Mutating a minibinder against inorganic pyrophosphatase

The target is inorganic pyrophosphatase from Actinomycetes.

Target sequence: MSESDQLDVVVESPRGSRNKYEFDEKRGVMRLDRRILGAVSFPADYGFVPGTVGEDGEPLDALVLLDEPTYPGIWVAARVIGVSWIGTRTGLEAKLLCVPVGDPVYEDVHDLNDLPRHVAREIGQFFGVYKQLDGGTTTTDEGQEGRQVAVRVLAEARARHRGS

Starting binder: SREIAEAFFRLAYRLELFVFRRYLASGDDPELRRYLRELRRFFRRAERLLDEGAGDAEIRALFEELRAFAREVRRRYQ

Predicted structure:
């Protein structure tokens, strides 16, 4: 069913940004959080999925593959194609991998395996290092899975939101 | 040391994926949900030990507890 894999992604940090932006819930605006240290930038438009709650109590994170990057605060209608698993001190975190709905560039991309391997690899590598560059906690790339697992991850996080 | 902590986290992540995949396939198995909660307790304990600067012996003891838990989970859900 189309609803099971479709979601909105609120973009916080667009592809290519060396700045980390984040939504300030109290003020209802986007704020510049910080510059990402090192020669590292976001590999895809990155943000969160409204209407979800992950195991850590925060909305799920997502990346959206856009041919042209968008801007902080923009809502993108998307569909999930996979998930990256990131190891943290508090357990695994899911980062959903998405493509935009109704975009001819991505109309034939339905699963992670429809992407060039280097795209998926670069996303995993980015998450394995970028928090370490801030002098923060260690994270590790714990692999990726396709659409079927990602749809279930999304469904669980939606159910968790409804029960909150 | 760093190597023992790394071994702990590698096992813990693999076990979390093992349990999570089965939990998703089962629909709502309460035992698998309990195992996910117990894994989160292991992560919190490890985080506390690392934040406190615990030595190798304490981290190794926690790792042995995780290994015992992993054997129980695998025995039940082969």
């Amino acid at each position: 069913m189309s609803e099971s894999d479709q979601l909105d992604v609120v973009v916080e940090s667009p592809r290519g940004s060396r700045n980390k932006y984040e939504f300030d819930e109290k003020r209802g605006v986007m704020r510049l959080d910080r510059r990402i240290l090192g020669a590292v930038s976001f590999p895809a438009d990155y943000g969160f999925v409204p209407g979800t709650v992950g195991e850590d109590g925060e909305p799920l994170d997502a990346l959206v593959l856009l041919d042209e990057p968008t801007y902080p605060g923009i809502w993108v209608a998307a569909r999930v194609i996979g998930v990256s698993w990131i190891g943290t001190r508090t357990g695994l975190e899911a980062k959903l991998l998405c493509v935009p709905v109704g975009d001819p560039v991505y109309e034939d991309v339905h699963d992670l395996n429809d992407l060039p391997r280097h795209v998926a690899r670069e996303i995993g590598q980015f998450f394995g290092v970028y928090k370490q560059l801030d002098g923060g906690t260690t994270t590790t790339d714990e692999g990726q899975e396709g659409r079927q697992v990602a749809v279930r991850v999304l469904a669980e996080a939606r159910a968790r939101h409804r029960g909150s | 040391s760093r190597e023992i902590a790394e071994a702990f986290f590698r096992l813990a992540y693999r076990l979390e994926l093992f349990v999570f995949r089965r939990y998703l396939a089962s629909g709502d198995d309460p035992e698998l949900r309990r195992y996910l909660r117990e894994l989160r307790r292991f992560f919190r304990r490890a985080e506390r030990l690392l934040d406190e600067g615990a030595g190798d012996a304490e981290i190794r003891a926690l790792f042995e507890e995780l290994r015992a838990f992993a054997r129980e989970v695998r025995r039940r859900y082969q």

All structures and binding effects described here are computed predictions, and none is an experimental measurement.

Round 1. The mutation R21L replaces Arg21, on the binder's first helix, which forms a salt bridge with target Glu145. The variant is predicted to bind much more weakly than the starting binder, which remains the working design. Leu21 rests against target Val149, but the salt bridge is gone, as is a hydrogen bond from binder Arg40 to the backbone of target Leu92. In this sequence, the new hydrophobic contact apparently does not repay those losses.

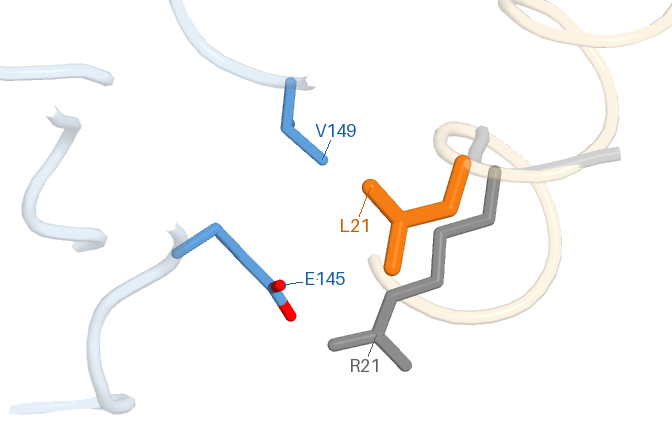
R21L beside target Glu145 and Val149, with the old side chain in gray, the new one in orange and target residues in blue. Each close-up shows one of several predicted models, with close polar atoms joined by dashes; some don't hold up in repeat predictions, and the text doesn't count them.

Round 2. F9L changes Phe9, whose ring reaches from the binder's first helix to lie against target Arg89. The calculation strongly disfavors it, and Phe9 stays. Leu9 only grazes target Thr88, binder Leu50 loses contact with target Arg89, and binder Leu24 loses its backbone hydrogen bond to target Arg152. A flat ring probably supports the long arginine side chain better than a branched aliphatic group does.

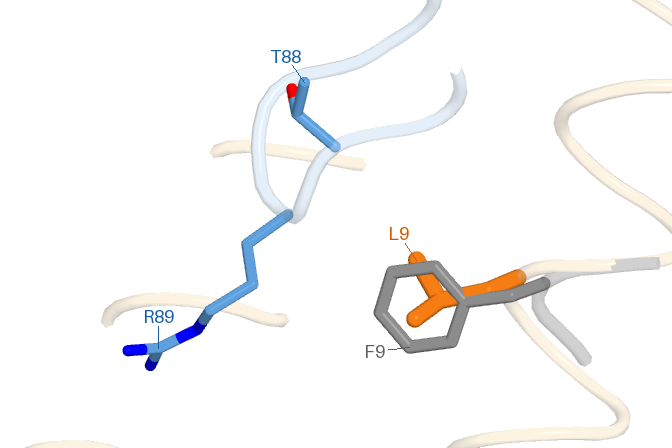
F9L with target Thr88 and Arg89.

Round 3. F9Q exchanges the same ring, the partner of target Arg89, for a polar amide. This variant scores far below the working design and is dropped. Gln9 makes only glancing contact with Arg89, and binder Leu50 again loses it, although binder Arg40 gains contact with target Gly91. A flexible polar group seems to be no substitute for the aromatic surface either.

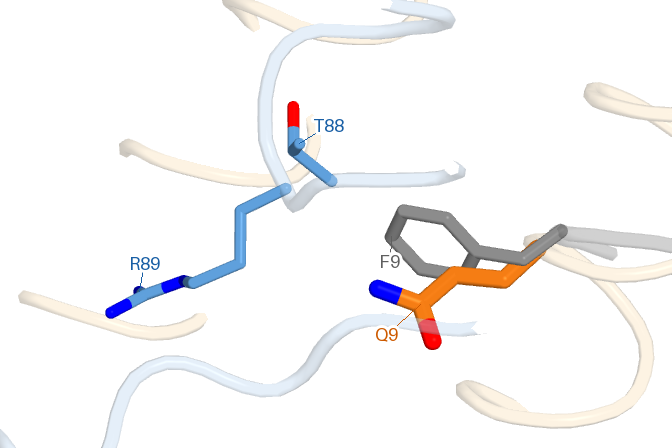
F9Q with target Thr88 and Arg89.

Round 4. E16F, L17E and R40T are made together. On the binder's first helix, Glu16 touches target Leu92 and hydrogen-bonds to its backbone, while Leu17 sits against target Trp85 and Leu92. On the second helix, Arg40 hydrogen-bonds to the target backbone at Thr90 and Leu92. The result is a much poorer predicted binder and is discarded. No reliable bound arrangement emerges. Placing a carboxylate against hydrophobic residues is plausibly costly, but the three effects cannot be separated.

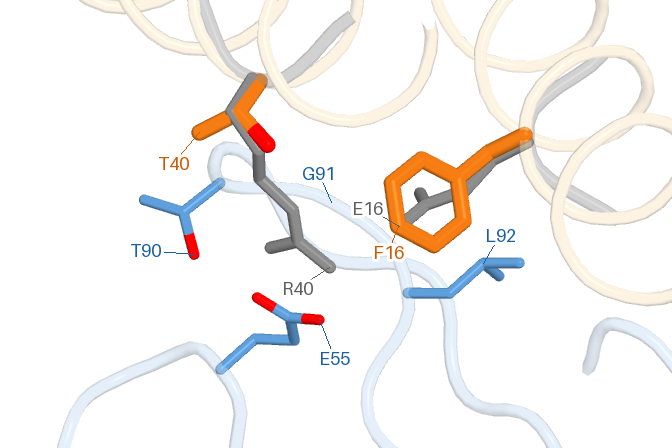
R40T and E16F, laid onto the earlier design's pose, with target Glu55, Thr90, Gly91 and Leu92.

Round 5. R40N alone shortens and neutralizes binder Arg40, the hydrogen-bond donor to the backbone of target Thr90 and Leu92. The modelled interaction gets much weaker, so the arginine is retained. The variant cannot be placed on the target with confidence, which suggests that length, positive charge or both matter at this position.

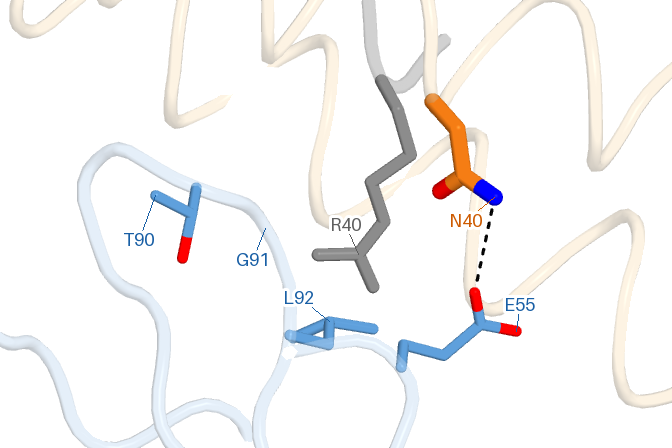
R40N with target Glu55, Thr90, Gly91 and Leu92.

Round 6. This round combines R21L, Y23K and R40F. Binder Arg21 pairs with target Glu145, Tyr23 on the same helix brushes target Glu156, and binder Arg40 bonds to the target backbone at Thr90 and Leu92. The combination is strongly disfavored by the calculation and is set aside. Its position on the target is too uncertain for contacts to be read. Losing Arg40 may contribute, as in round 5, but R21L is also costly by itself in this background.

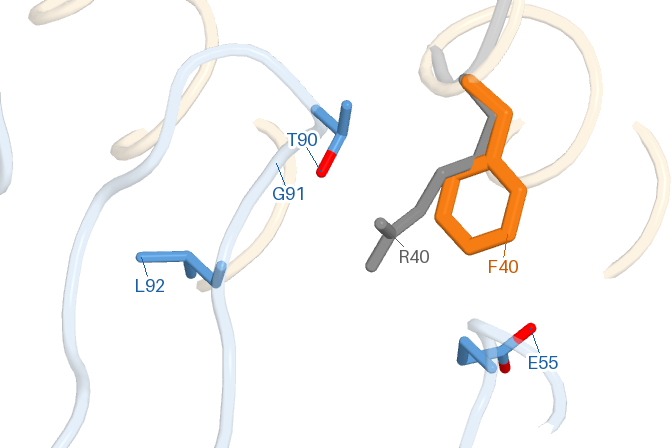
R40F, laid onto the earlier design's pose, with target Glu55, Thr90, Gly91 and Leu92.

Round 7. Y13M alters Tyr13 on the binder's first helix, which nestles among target Gly87, Thr88, Gly91, Leu92 and Glu142 and hydrogen-bonds to the Thr88 backbone. Predicted binding is far weaker, and Tyr13 stays. The model finds no dependable placement for the variant. Methionine has neither the broad ring nor the hydroxyl, so it probably cannot fill this site or hold the target loop as tyrosine does.

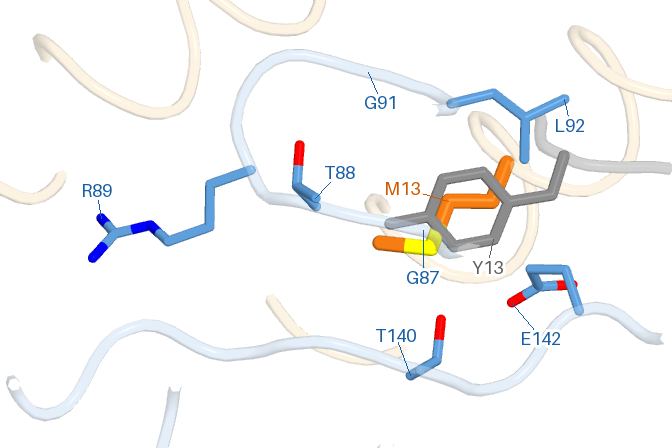
Y13M with target Gly87, Thr88, Arg89, Gly91, Leu92, Thr140 and Glu142.

Round 8. F9W, R21K and Y23S all change the binder's first helix, where Phe9 lies against target Arg89, Arg21 pairs with target Glu145 and Tyr23 lightly touches target Glu156. The variant scores below the working design and is not kept. Trp9 preserves the Arg89 contact and Lys21 the salt bridge, while Ser23 has no stable partner on the target. Target Leu92, however, loses its packing with binder Leu17 and its backbone hydrogen bond from binder Arg40. The binder may sit a little differently, though no single mutation can be blamed.

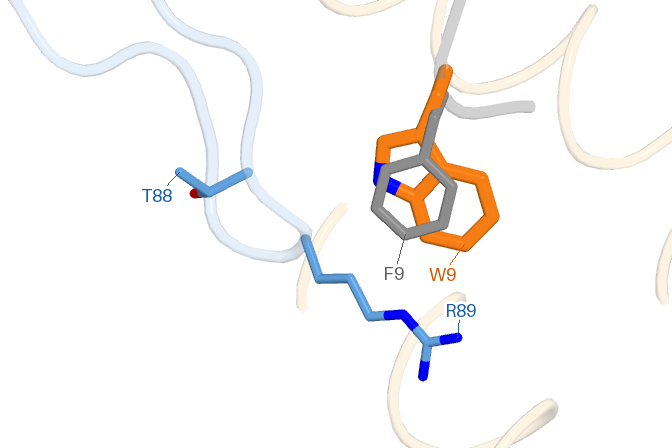
F9W with target Thr88 and Arg89.

Round 9. E16Q removes the charge from binder Glu16, which touches target Leu92 and hydrogen-bonds to its backbone. The variant is predicted to bind more tightly and becomes the working design. Gln16 keeps those interactions, while binder Arg40 trades its hydrogen bonds to the backbone of target Thr90 and Leu92 for a salt bridge with target Glu55. A neutral amide is probably easier to bury than a carboxylate, and removing the nearby negative charge may free Arg40 to pair with the target.

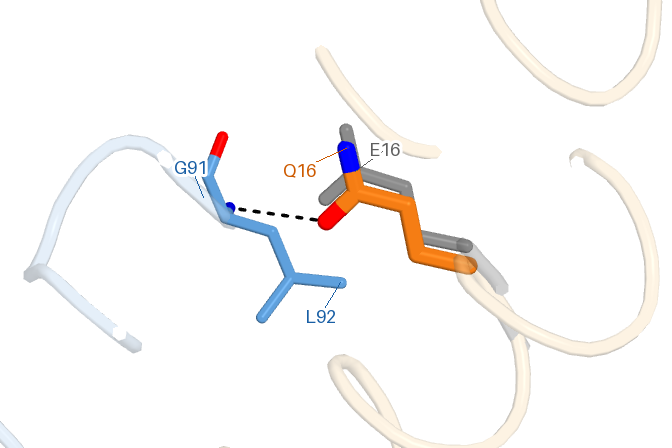
E16Q with target Gly91 and Leu92.

Round 10. F43L changes Phe43 on the binder's second helix, which covers target Thr90 and Gly91. This is a much poorer predicted binder than the working design, so Phe43 remains. Leu43 touches the same residues, and the contacts alone do not explain the drop. One possibility is that a flat ring fits more closely over the backbone exposed at a glycine.

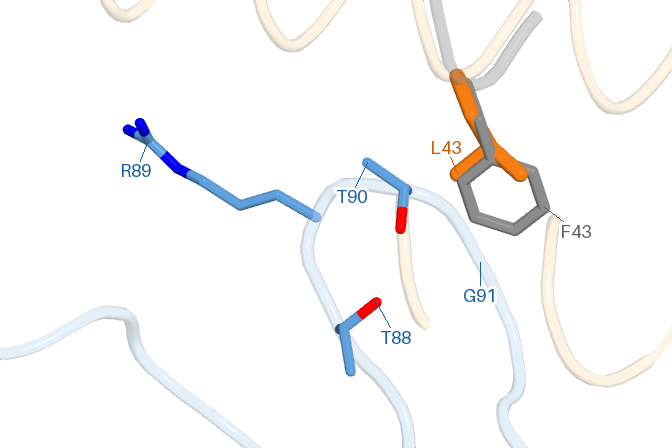
F43L with target Thr88, Arg89, Thr90 and Gly91.

Round 11. F20I replaces Phe20 on the binder's first helix, where it contacts target Trp85 and Val153. The calculation favors the mutation, and it joins E16Q in the working design. Ile20 stays against Trp85 and no longer reaches Val153. No new contact accounts for the gain, although the smaller hydrophobic side chain may settle more comfortably beside the bulky tryptophan.

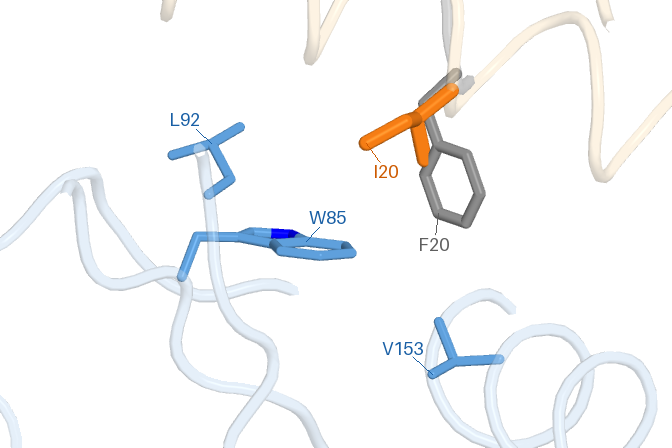
F20I with target Trp85, Leu92 and Val153.

Round 12. L24R puts a long, charged side chain in place of Leu24, which leans from the binder's first helix onto target Arg152. The modelled interaction becomes much weaker, and the working design is unchanged. The variant has no trustworthy bound pose. Repulsion between the new arginine and target Arg152 is a likely cause, together with the loss of leucine's compact nonpolar surface.

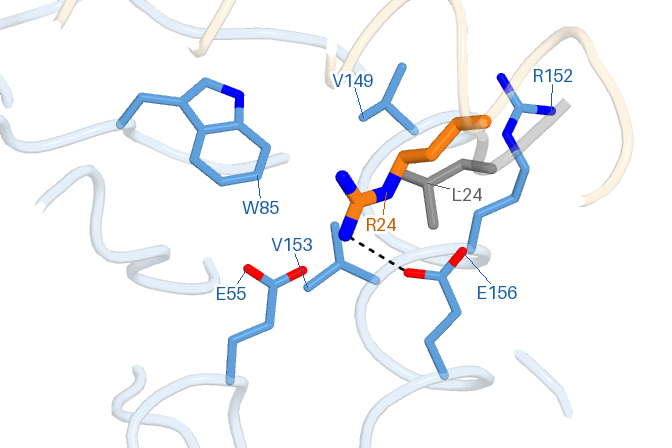
L24R with target Glu55, Trp85, Val149, Arg152, Val153 and Glu156.

Round 13. L17K, F43L and D51E are introduced together. Binder Leu17 contacts target Trp85 and Leu92. On the binder's second helix, Phe43 covers target Thr90 and Gly91, and Asp51 forms a salt bridge with target Arg89. The set scores far below the working design and is dropped. Lys17 keeps leucine's partners and adds a hydrogen bond to the backbone of target Glu142, and Leu43 keeps its neighbors. Glu51, however, makes no lasting contact, and a backbone hydrogen bond from binder Glu47 to target Arg89 disappears. F43L could explain much of the drop, given round 10, while a looser hold on Arg89 and a charge beside Trp85 may add to it.

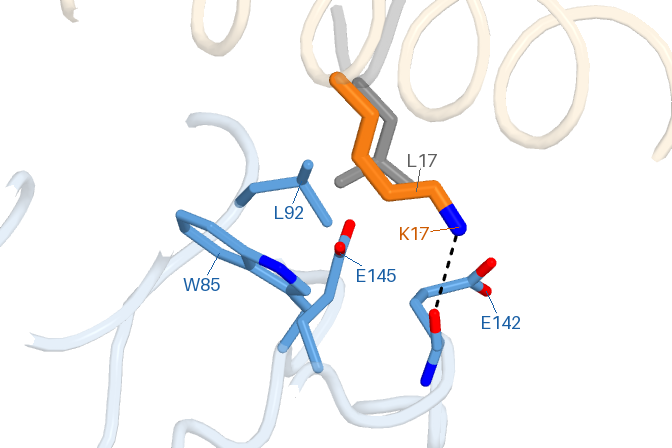
L17K with target Trp85, Leu92, Glu142 and Glu145.

Round 14. R40Y substitutes an aromatic ring for binder Arg40, now paired with target Glu55. The variant is predicted to bind more weakly, so Arg40 stays. Tyr40 just skims target Thr90, and the salt bridge is lost. As with asparagine, the likely shortcoming is the absence of a long, positively charged side chain.

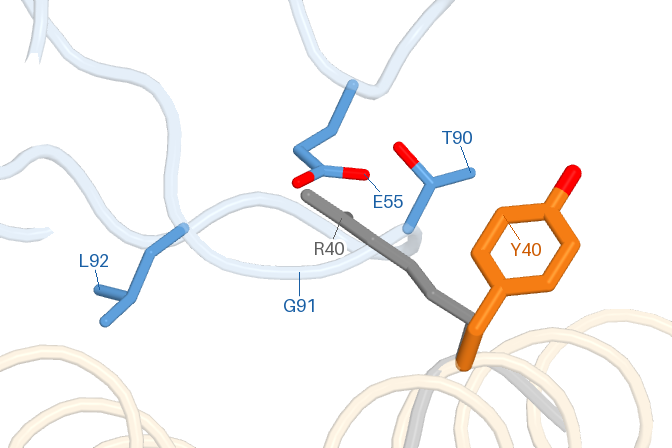
R40Y with target Glu55, Thr90, Gly91 and Leu92.

Round 15. L17F enlarges binder Leu17, which sits against target Trp85 and Leu92. It is strongly disfavored by the calculation and is not carried forward. Phe17 keeps those partners and also reaches target Glu142, but binder Glu47 again loses its backbone hydrogen bond to target Arg89. The ring may be too bulky for this spot, shifting the binder enough to disturb its fit at the target loop.

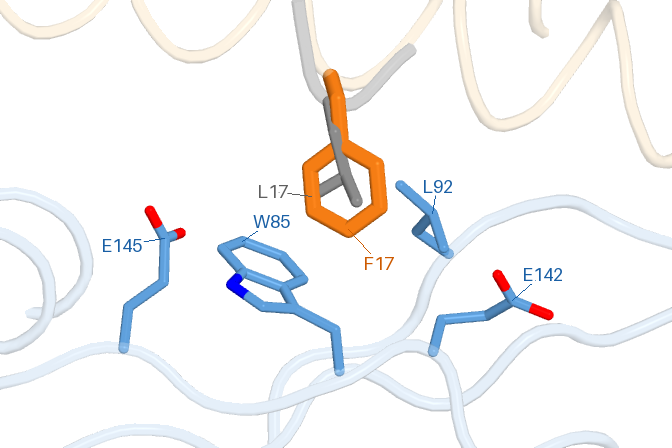
L17F with target Trp85, Leu92, Glu142 and Glu145.

Round 16. The mutations are F9Y, R21L and R74Y. Binder Phe9 lies against target Arg89, binder Arg21 touches target Glu145 and forms a salt bridge with it, and Arg74 on the binder's third helix has no persistent target contact. The variant is a better predicted binder, and all three mutations enter the working design. Tyr9 keeps the ring contact with Arg89 and adds a hydrogen bond to its backbone. Leu21 rests on target Glu145 and Val149, while Tyr74 still has no steady partner on the target. The added hydrogen bond is a plausible source of the gain, but no variant isolates it. R21L alone is strongly disfavored in round 1, so it may be either helpful in this new setting or merely offset by the other changes.

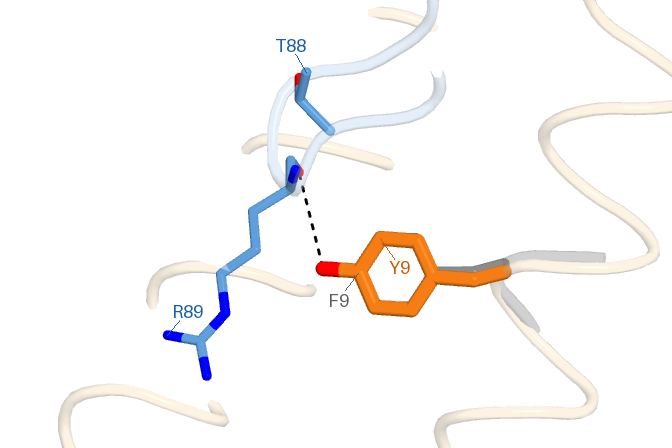
F9Y with target Thr88 and Arg89.

The best design overall is the one from round 16, carrying F9Y, E16Q, F20I, R21L and R74Y. It is a far better predicted binder than the starting sequence, and its interface is modelled with confidence.

Final binder: SREIAEAFYRLAYRLQLFVILRYLASGDDPELRRYLRELRRFFRRAERLLDEGAGDAEIRALFEELRAFAREVYRRYQ

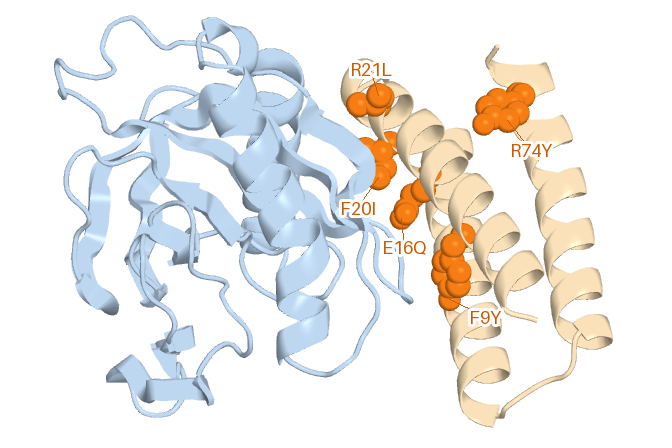
The whole final complex, with the target in pale blue, the binder in pale orange and the side chains that differ from the start as orange spheres.

Against this target, the predictions favor a binder that surrounds the stretch from Gly87 to Leu92 with aromatic rings and hydrogen bonds to the backbone. Binder Tyr13 lies along that stretch and bonds to target Thr88, binder Tyr9 supports target Arg89, and binder Phe43 covers target Thr90 and Gly91. At binder position 16, neutral glutamine is preferred to glutamate as the partner of target Leu92.

Next to this region, medium-sized aliphatic side chains fare well in the models: binder Leu17 and Ile20 against target Trp85, and binder Leu24 against target Arg152. Leucine at binder position 21 is favored only in company with other mutations. Salt bridges from the second helix complete the modelled interface, joining binder Arg40 to target Glu55 and binder Asp51 to target Arg89.

The predictions argue against removing the rings at binder positions 9, 13 and 43, replacing Arg40, or placing a positive charge at position 24. They also disfavor a bulky ring at position 17 and possibly a charge there, although charged residues at that position appear only in combinations. Touching more of the target does not guarantee tighter predicted binding: Phe17 gains a neighbor and is disfavored, while Ile20 gives one up and is favored.